# Binder design review: PPIC-type PPIASE domain protein

The target was a PPIC-type PPIASE domain protein from Clostridia.

Target sequence: MERKVLATINGREISNIDLDNAVKSMHPQQQMRFQSEEGKKRLLEDLVNQELFYLEAKDNKVDETEEFKALMEQVTINMLKQHALNQLFMAAMPTEEEAKAYYDEHQDEFKVDEMAKARHILIKAENEDEFAAAEARAKEIAEEIKAGEKTFEQAAIDYSDCPSNMQGGDLGLFGKGQMVPEFEEAVFSMNEGELSEPVKTSFGYHLIKVEERHKAGVSKFEEVKDEILGKLAQLKQLKAYEDKVAELREKYASAYTLND

Starting binder sequence: SRRARRARRRARRRLRRVLRRAGADDEIVALGEELIDLMPDDRLPAAQFLIATLAVAARNPDVDLEPVRRQFQRYLSR

A model of the two together, with the target as the first chain:
Amino acid sequence: MERKVLATINGREISNIDLDNAVKSMHPQQQMRFQSEEGKKRLLEDLVNQELFYLEAKDNKVDETEEFKALMEQVTINMLKQHALNQLFMAAMPTEEEAKAYYDEHQDEFKVDEMAKARHILIKAENEDEFAAAEARAKEIAEEIKAGEKTFEQAAIDYSDCPSNMQGGDLGLFGKGQMVPEFEEAVFSMNEGELSEPVKTSFGYHLIKVEERHKAGVSKFEEVKDEILGKLAQLKQLKAYEDKVAELREKYASAYTLND
Amino acid sequence: SRRARRARRRARRRLRRVLRRAGADDEIVALGEELIDLMPDDRLPAAQFLIATLAVAARNPDVDLEPVRRQFQRYLSR
Repeated sequence: MERKVLATINGREISNIDLDNAVKSMHPQQQMRFQSEEGKKRLLEDLVNQELFYLEAKDNKVDETEEFKALMEQVTINMLKQHALNQLFMAAMPTEEEAKAYYDEHQDEFKVDEMAKARHILIKAENEDEFAAAEARAKEIAEEIKAGEKTFEQAAIDYSDCPSNMQGGDLGLFGKGQMVPEFEEAVFSMNEGELSEPVKTSFGYHLIKVEERHKAGVSKFEEVKDEILGKLAQLKQLKAYEDKVAELREKYASAYTLND
Repeated sequence: SRRARRARRRARRRLRRVLRRAGADDEIVALGEELIDLMPDDRLPAAQFLIATLAVAARNPDVDLEPVRRQFQRYLSR
């Protein structure tokens, strides 16, 4: 971009490059407001207005007051503290190769258990006669679903005694140990898309539709890389900070006193 | 009984853990705790279906909780 002076205020120039930099420093959503020539003119006016406040402060010698000098001294101290810490932490940042080594040494941390996503229909039963009726009813419902007369979800809404019926029988994603044993055994013996035979539990008979099966395994490095980098960064920065503080306390031992 | 009180405490802990992982707000968690407390002792193993139902509901911000409460109260009645 060719530099062009858009305004001069007491010898200080505002260029088209300054205007573009001001836009680039904004939140992306705000940048759209200033892409037009009209928007850029308003931004230029704002920049000029800010320079006018600077001129007034200089005329009043604000930068020579004891209050301003004290403020600038504190800002300088804080910036030096921040710089020293930033340099320390930047030197302690982990590499991708360190993250990969961590992943290879700690694969147990990235193991994922077997999971299933399923829907069910419950036909409630509490005694022997009700269990026999519930089994027969579940078989009838299964035949309606197999025949395409109803979807599993609609059959759950229409027939299920479980409150999940409001959501088409949806139980979401779950792992082993989360459901009663009979239900769990049936689910984890089924394939995706499979509709079960009637499954007996102490609550009655269930029909189960398995929508997803997620096999046990280990998350891929690319899936967990950023998590590992974040963890390593925290560990390395904490250690770097502790080691550096110990070094500095020894180096400057004669320079400080703790008053109590 | 002692066994039932332990089972209820376990169900409440599991409910909080699962629902918070699902992003449930305090209203959904409170409903789930209320319904577990109302469960008869011999129906506590069914808490797993309550928890699953509420976890699914928590992922759908438009769901009306009053029908869910009524449906579950009917399910618990004998």

All structures and outcomes described here were computed predictions, and none was tested experimentally.

## 1. F49Y

The first candidate added a hydroxyl to binder F49, on helix 3, whose ring sat among target H120, L171, M179, F183, F203 and H206. After F49Y, the binder was predicted to hold the target more loosely than its parent, the starting design, which was retained. The candidate could not be placed reliably, but this largely nonpolar pocket may have lacked room or a partner for the hydroxyl.

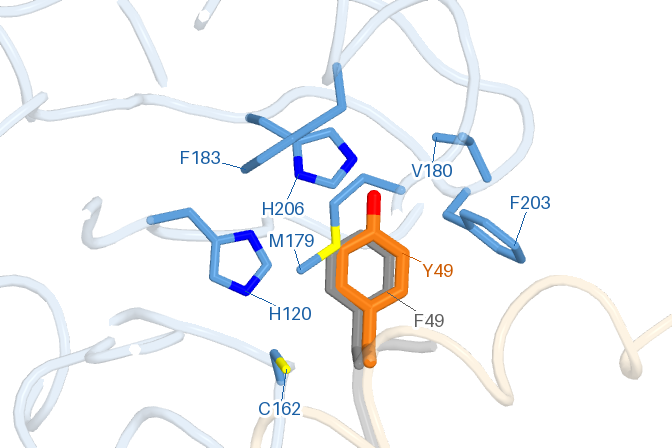
Binder mutation F49Y is shown with the old side chain gray, the new one orange, and target H120, C162, M179, V180, F183, F203 and H206 blue. Each close-up shows one of several predicted models, with close polar atoms joined by dashes; the text goes by what most predictions agree on, which may be fewer bonds.

## 2. A52L and T53I

On binder helix 3, A52 touched target L171, while T53 met target S164 and made a backbone hydrogen bond to Q167. When introduced together, A52L and T53I impaired predicted binding and were dropped. No dependable bound structure emerged. The larger side chains may have crowded the interface, though neither could be blamed individually.

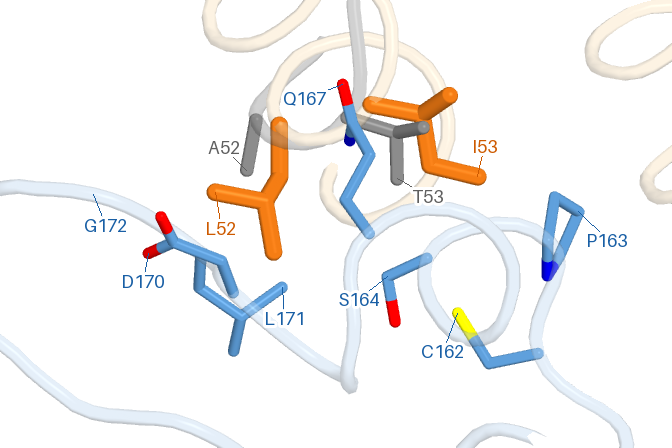
A52L and T53I are overlaid on the parent's pose, with target C162, P163, S164, Q167, D170, L171 and G172.

## 3. A46M

Binder A46, on helix 3, offered only a methyl group to target F203. With A46M, the computed verdict for binding was improvement, and this candidate became the parent. Methionine kept F203 and reached target C162, while binder V68 gained contact with target M166. The longer side chain probably filled space that alanine had left empty.

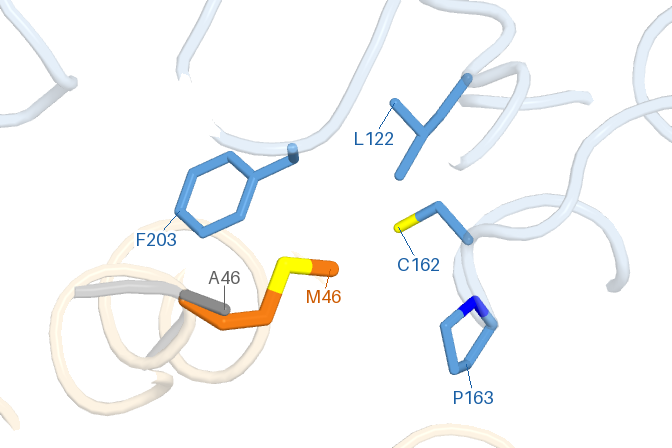
A46M is shown with target L122, C162, P163 and F203.

## 4. F72W

Binder F72, on helix 4, rested against target P163. After F72W, the binder was predicted to grip more tightly than the parent, and the mutation was kept. Tryptophan covered both C162 and P163, and binder Q71 gained a hydrogen bond to target N165. The broader ring apparently outweighed the loss of binder M46's contact with target C162 and binder A57's backbone hydrogen bond to target Q167.

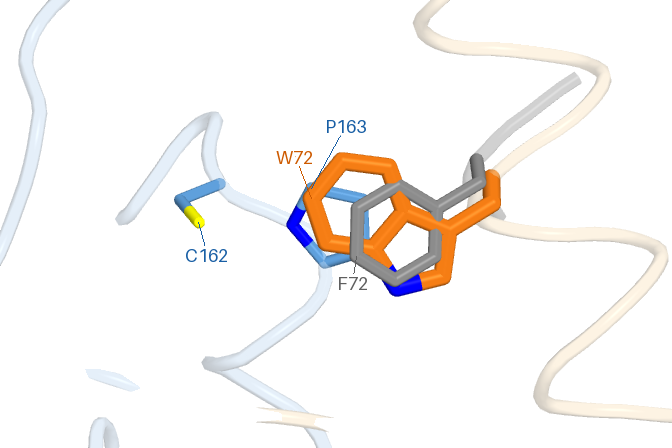
F72W is shown beside target C162 and P163.

## 5. M46E

In this parent, binder M46 lay against target F203. When introduced, M46E had essentially no effect on predicted binding, so methionine stayed. Glutamate still reached F203. Binder F49 and Y75 picked up target C162 and D161, respectively, while binder Q48, F49 and T53 lost target Q178, V180 and S164. Side-chain reach may therefore have mattered more at position 46 than a nonpolar tip.

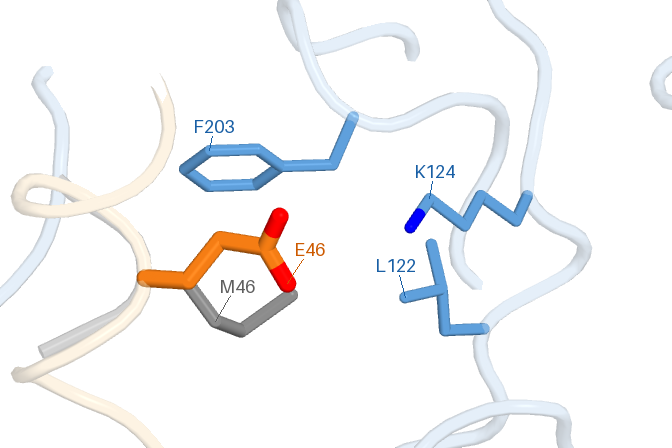
M46E is shown with target L122, K124 and F203.

## 6. Q48S

Binder Q48, on helix 3, touched target Q178, M179 and V180 and hydrogen-bonded to the V180 backbone. For Q48S, the predicted verdict was better binding, and serine was carried forward.

Serine touched only M179. Binder M46 regained target C162 and binder A57 recovered its bond to target Q167, although binder Q71 lost its bond to target N165. A shorter side chain may have let the helix settle better.

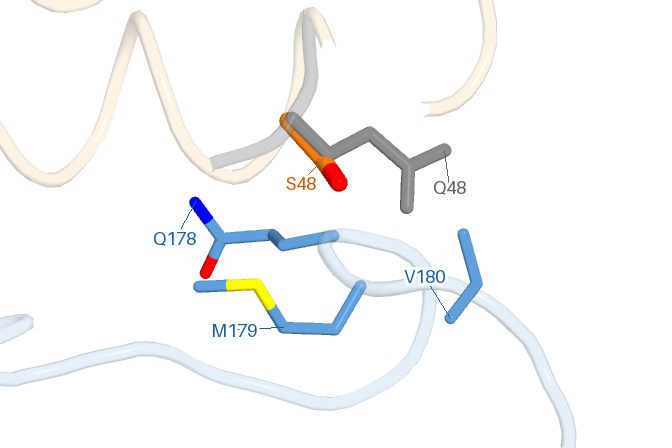
Q48S is shown against target Q178, M179 and V180.

## 7. T53H and Q71S

Binder T53 contacted target S164 and made a backbone hydrogen bond to Q167; binder Q71, on helix 4, touched target P163 and M166. After T53H and Q71S, the modelled hold was tighter than the parent's, and both were kept.

Histidine spread across target P163, S164, M166 and Q167, while serine retained only P163. The ring plausibly covered this helical patch better than threonine, but the pairing left each mutation's share uncertain.

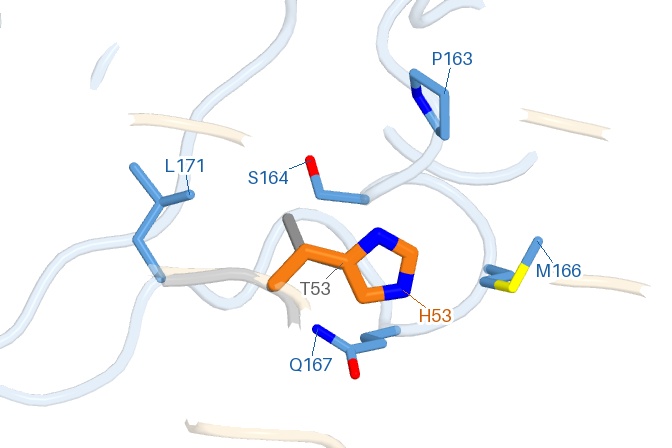
T53H is shown with target P163, S164, M166, Q167 and L171.

## 8. F49V

Binder F49 now nestled among target H120, L171, M179, V180, F183 and H206. When introduced, F49V severely impaired predicted binding and was rejected. Valine only grazed target H120, C162 and L171, and binder H53 lost target M166. Being hydrophobic was apparently insufficient, since the short, branched side chain could not reach as deep as the ring.

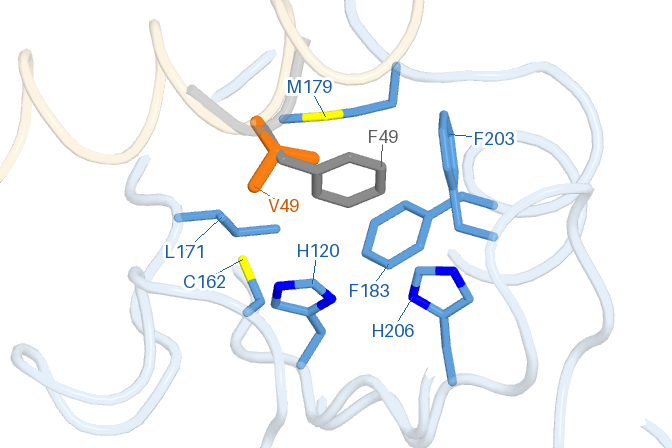
F49V is shown among target H120, C162, L171, M179, F183, F203 and H206.

## 9. F49G

This candidate removed the binder's F49 side chain from the same target pocket altogether. With F49G, the computed verdict was a large impairment of binding, and the parent stood. The bound arrangement was uncertain. Glycine presumably left the pocket empty, and its flexibility may also have destabilized helix 3.

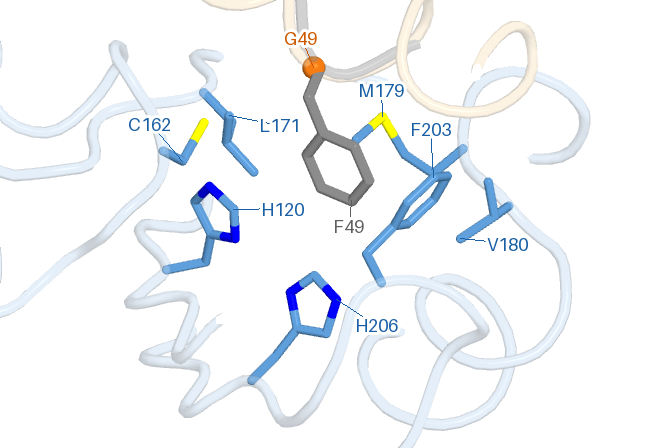
F49G is overlaid on the parent's pose, with target H120, C162, L171, M179, V180, F203 and H206.

## 10. H53E

Binder H53 spanned target P163, S164, M166 and Q167. After H53E, the binder was predicted to hold on far more loosely than the parent, so histidine stayed.

Glutamate kept only S164. Binder V56 and A57 lost their interactions with target Q167, and binder M46 lost target C162, although binder P67 gained target M166. A carboxylate is costly to remove from water and probably suited this uncharged patch much less than a flat ring did.

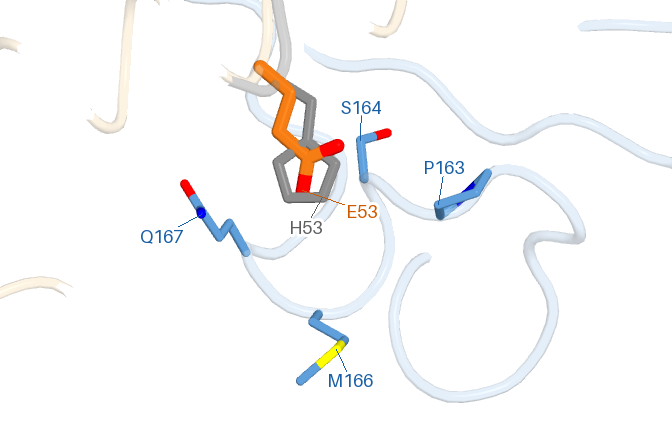
H53E is shown beside target P163, S164, M166 and Q167.

## 11. S48I and P67F

In this parent, binder S48 touched target M179 and hydrogen-bonded to the Q178 backbone; binder P67, on helix 4, just brushed target M166. When introduced together, S48I and P67F greatly weakened predicted binding, and neither was kept.

Isoleucine retained M179 without the hydrogen bond, and phenylalanine leaned on M166. Binder R14 gained a hydrogen bond to the target's G177 backbone, but binder M46, F49 and H53 lost target C162, V180 and Q167, respectively. Bulk at either site may have shifted the central contacts.

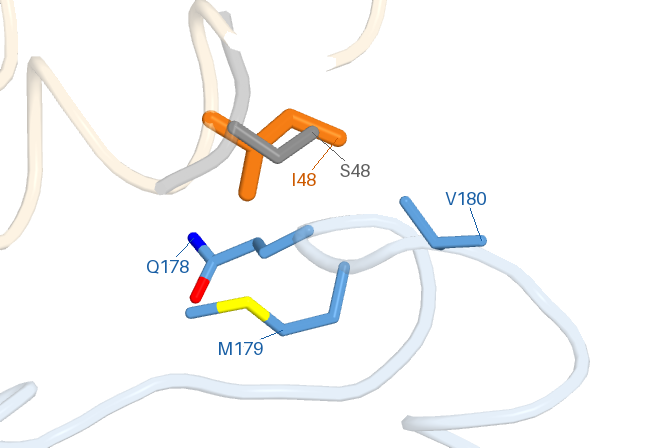
S48I is shown with target Q178, M179 and V180.

## 12. R43M

Binder R43, in a loop, formed a salt bridge with target E126 but also lay near the positive charge of target K124. For R43M, the predicted verdict was no appreciable change in binding, and arginine remained. Methionine merely skimmed target F203. Losing an attraction and a repulsion together may have roughly balanced out.

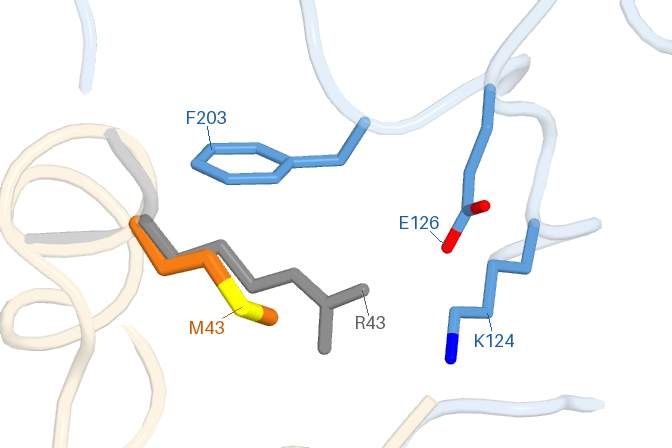
R43M is shown with target K124, E126 and F203.

## 13. P45Y and A52W

On binder helix 3, P45 rested on target F203 and A52 on target L171. After P45Y and A52W, the expected hold was far looser than the parent's, and both were discarded. With no reliable placement, contacts could not explain the result. Crowding at position 52 would fit candidate 2 as well, but replacing the proline could also have been responsible.

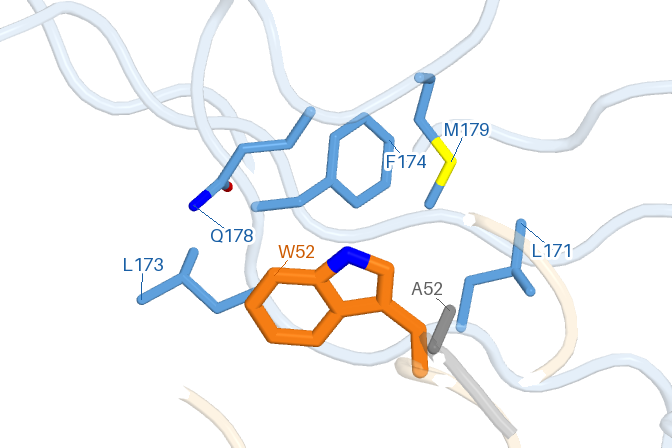
A52W is shown with target L171, L173, F174, Q178 and M179.

## 14. R21H

Binder R21, on helix 1, had no persistent contact with the target. When introduced, R21H left predicted binding about the same and was not adopted. Histidine found no lasting partner either, consistent with a position outside the interface.

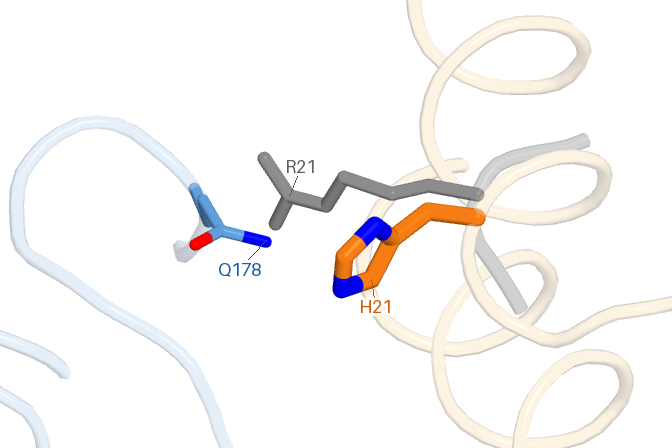
R21H is shown with target Q178.

## 15. W72F and Y75F

On binder helix 4, W72 covered target C162 and P163, while Y75 touched target L122, K124 and P163 and made a backbone hydrogen bond to K124. With W72F and Y75F, the computed verdict was much weaker binding, and the parent was retained.

F72 kept only P163; F75 kept L122 and K124 without the hydrogen bond. Binder M46 and H53 lost target C162 and M166, respectively, although H53 gained a hydrogen bond to the target's S164 backbone and binder R78 met target K124. Reversing candidate 4 probably contributed, and the cost of Y75F alone remained unknown.

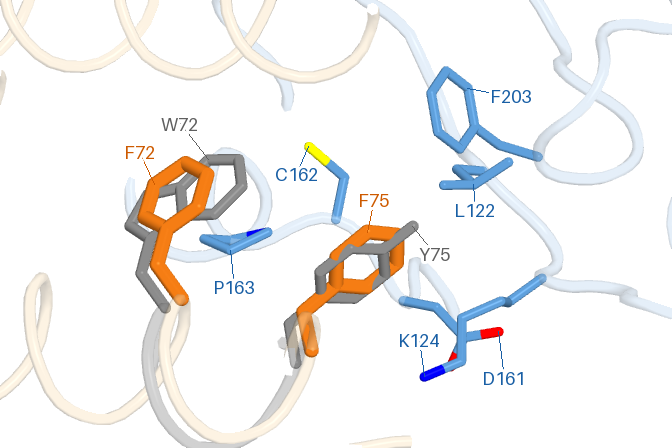
W72F and Y75F are shown with target L122, K124, D161, C162, P163 and F203.

## 16. F49S and A52I

Binder F49 filled the target pocket, and binder A52, a helical turn away, shared its contact with target L171. After F49S and A52I, the binder was predicted to hold on far more weakly than the parent, and neither was carried forward. No trustworthy complex was obtained. Given candidates 8 and 9, losing the ring could have sufficed, so little could be concluded about isoleucine.

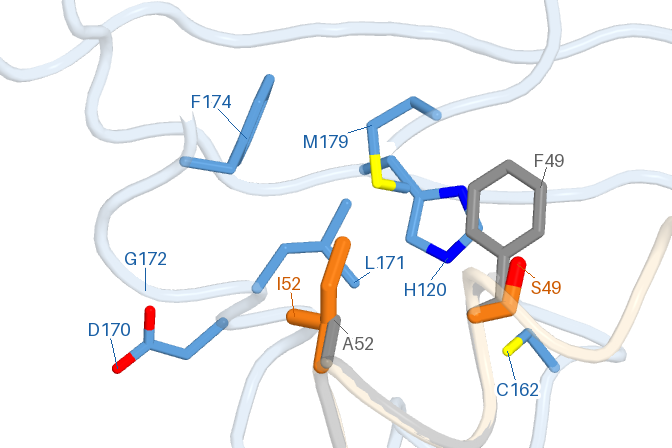
F49S and A52I are overlaid on the parent's pose, with target H120, C162, D170, L171, G172, F174 and M179.

## 17. R14L

Binder R14, on helix 1, made only glancing contact with target Q178. When introduced, R14L had little effect on predicted binding, and the parent stayed unchanged. Leucine settled against Q178, but this peripheral contact with a polar residue probably offered little reward.

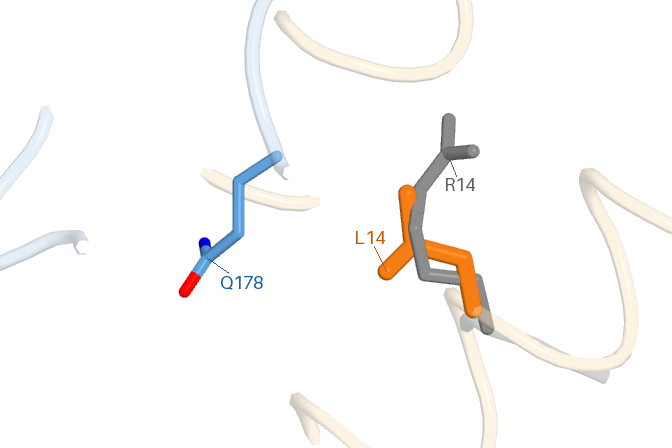
R14L is shown beside target Q178.

## The final design

Candidate 7 was the best overall, carrying A46M, Q48S, T53H, Q71S and F72W. It was predicted to bind far better than the starting design, and its interface was modelled with confidence.

Final binder sequence: SRRARRARRRARRRLRRVLRRAGADDEIVALGEELIDLMPDDRLPMASFLIAHLAVAARNPDVDLEPVRRSWQRYLSR

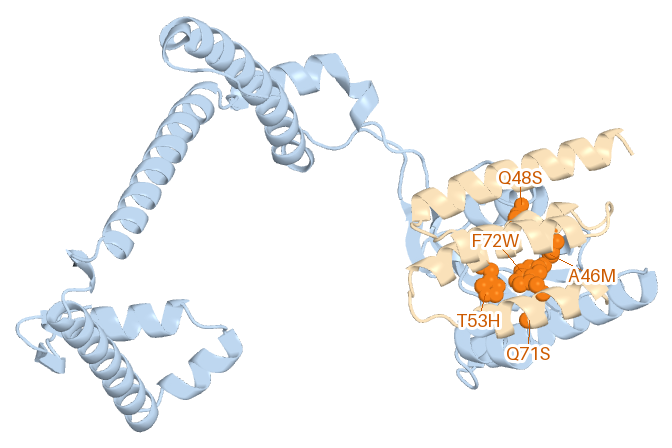
The final complex is shown with the target pale blue, the binder pale orange, and side chains that differ from the start as orange spheres.

## What this target wanted from a binder

The predictions favored an interface carried by binder helices 3 and 4, with F49 in the pocket lined by target H120, L171, M179, V180, F183 and H206. Tyrosine was worse there, and valine and glycine were far worse. They also favored rings over the target stretch from C162 to Q167: histidine rather than glutamate at binder position 53, and tryptophan rather than phenylalanine at 72. Binder S71 and Y75 adjoined this patch, though neither position was varied alone.

Around the pocket, the predictions preferred a long side chain at binder position 46, toward target F203, and a small serine at 48, beside target M179. Every candidate that added bulk at binder position 45, 48, 52 or 67 fared worse, although always with paired mutations. Substitutions at binder positions 14, 21 and 43 made little difference. The changes to avoid, on these predictions, were replacing the binder's F49, putting glutamate at 53, trimming the rings at 72 and 75 together, and probably crowding the small residues at 48 and 52.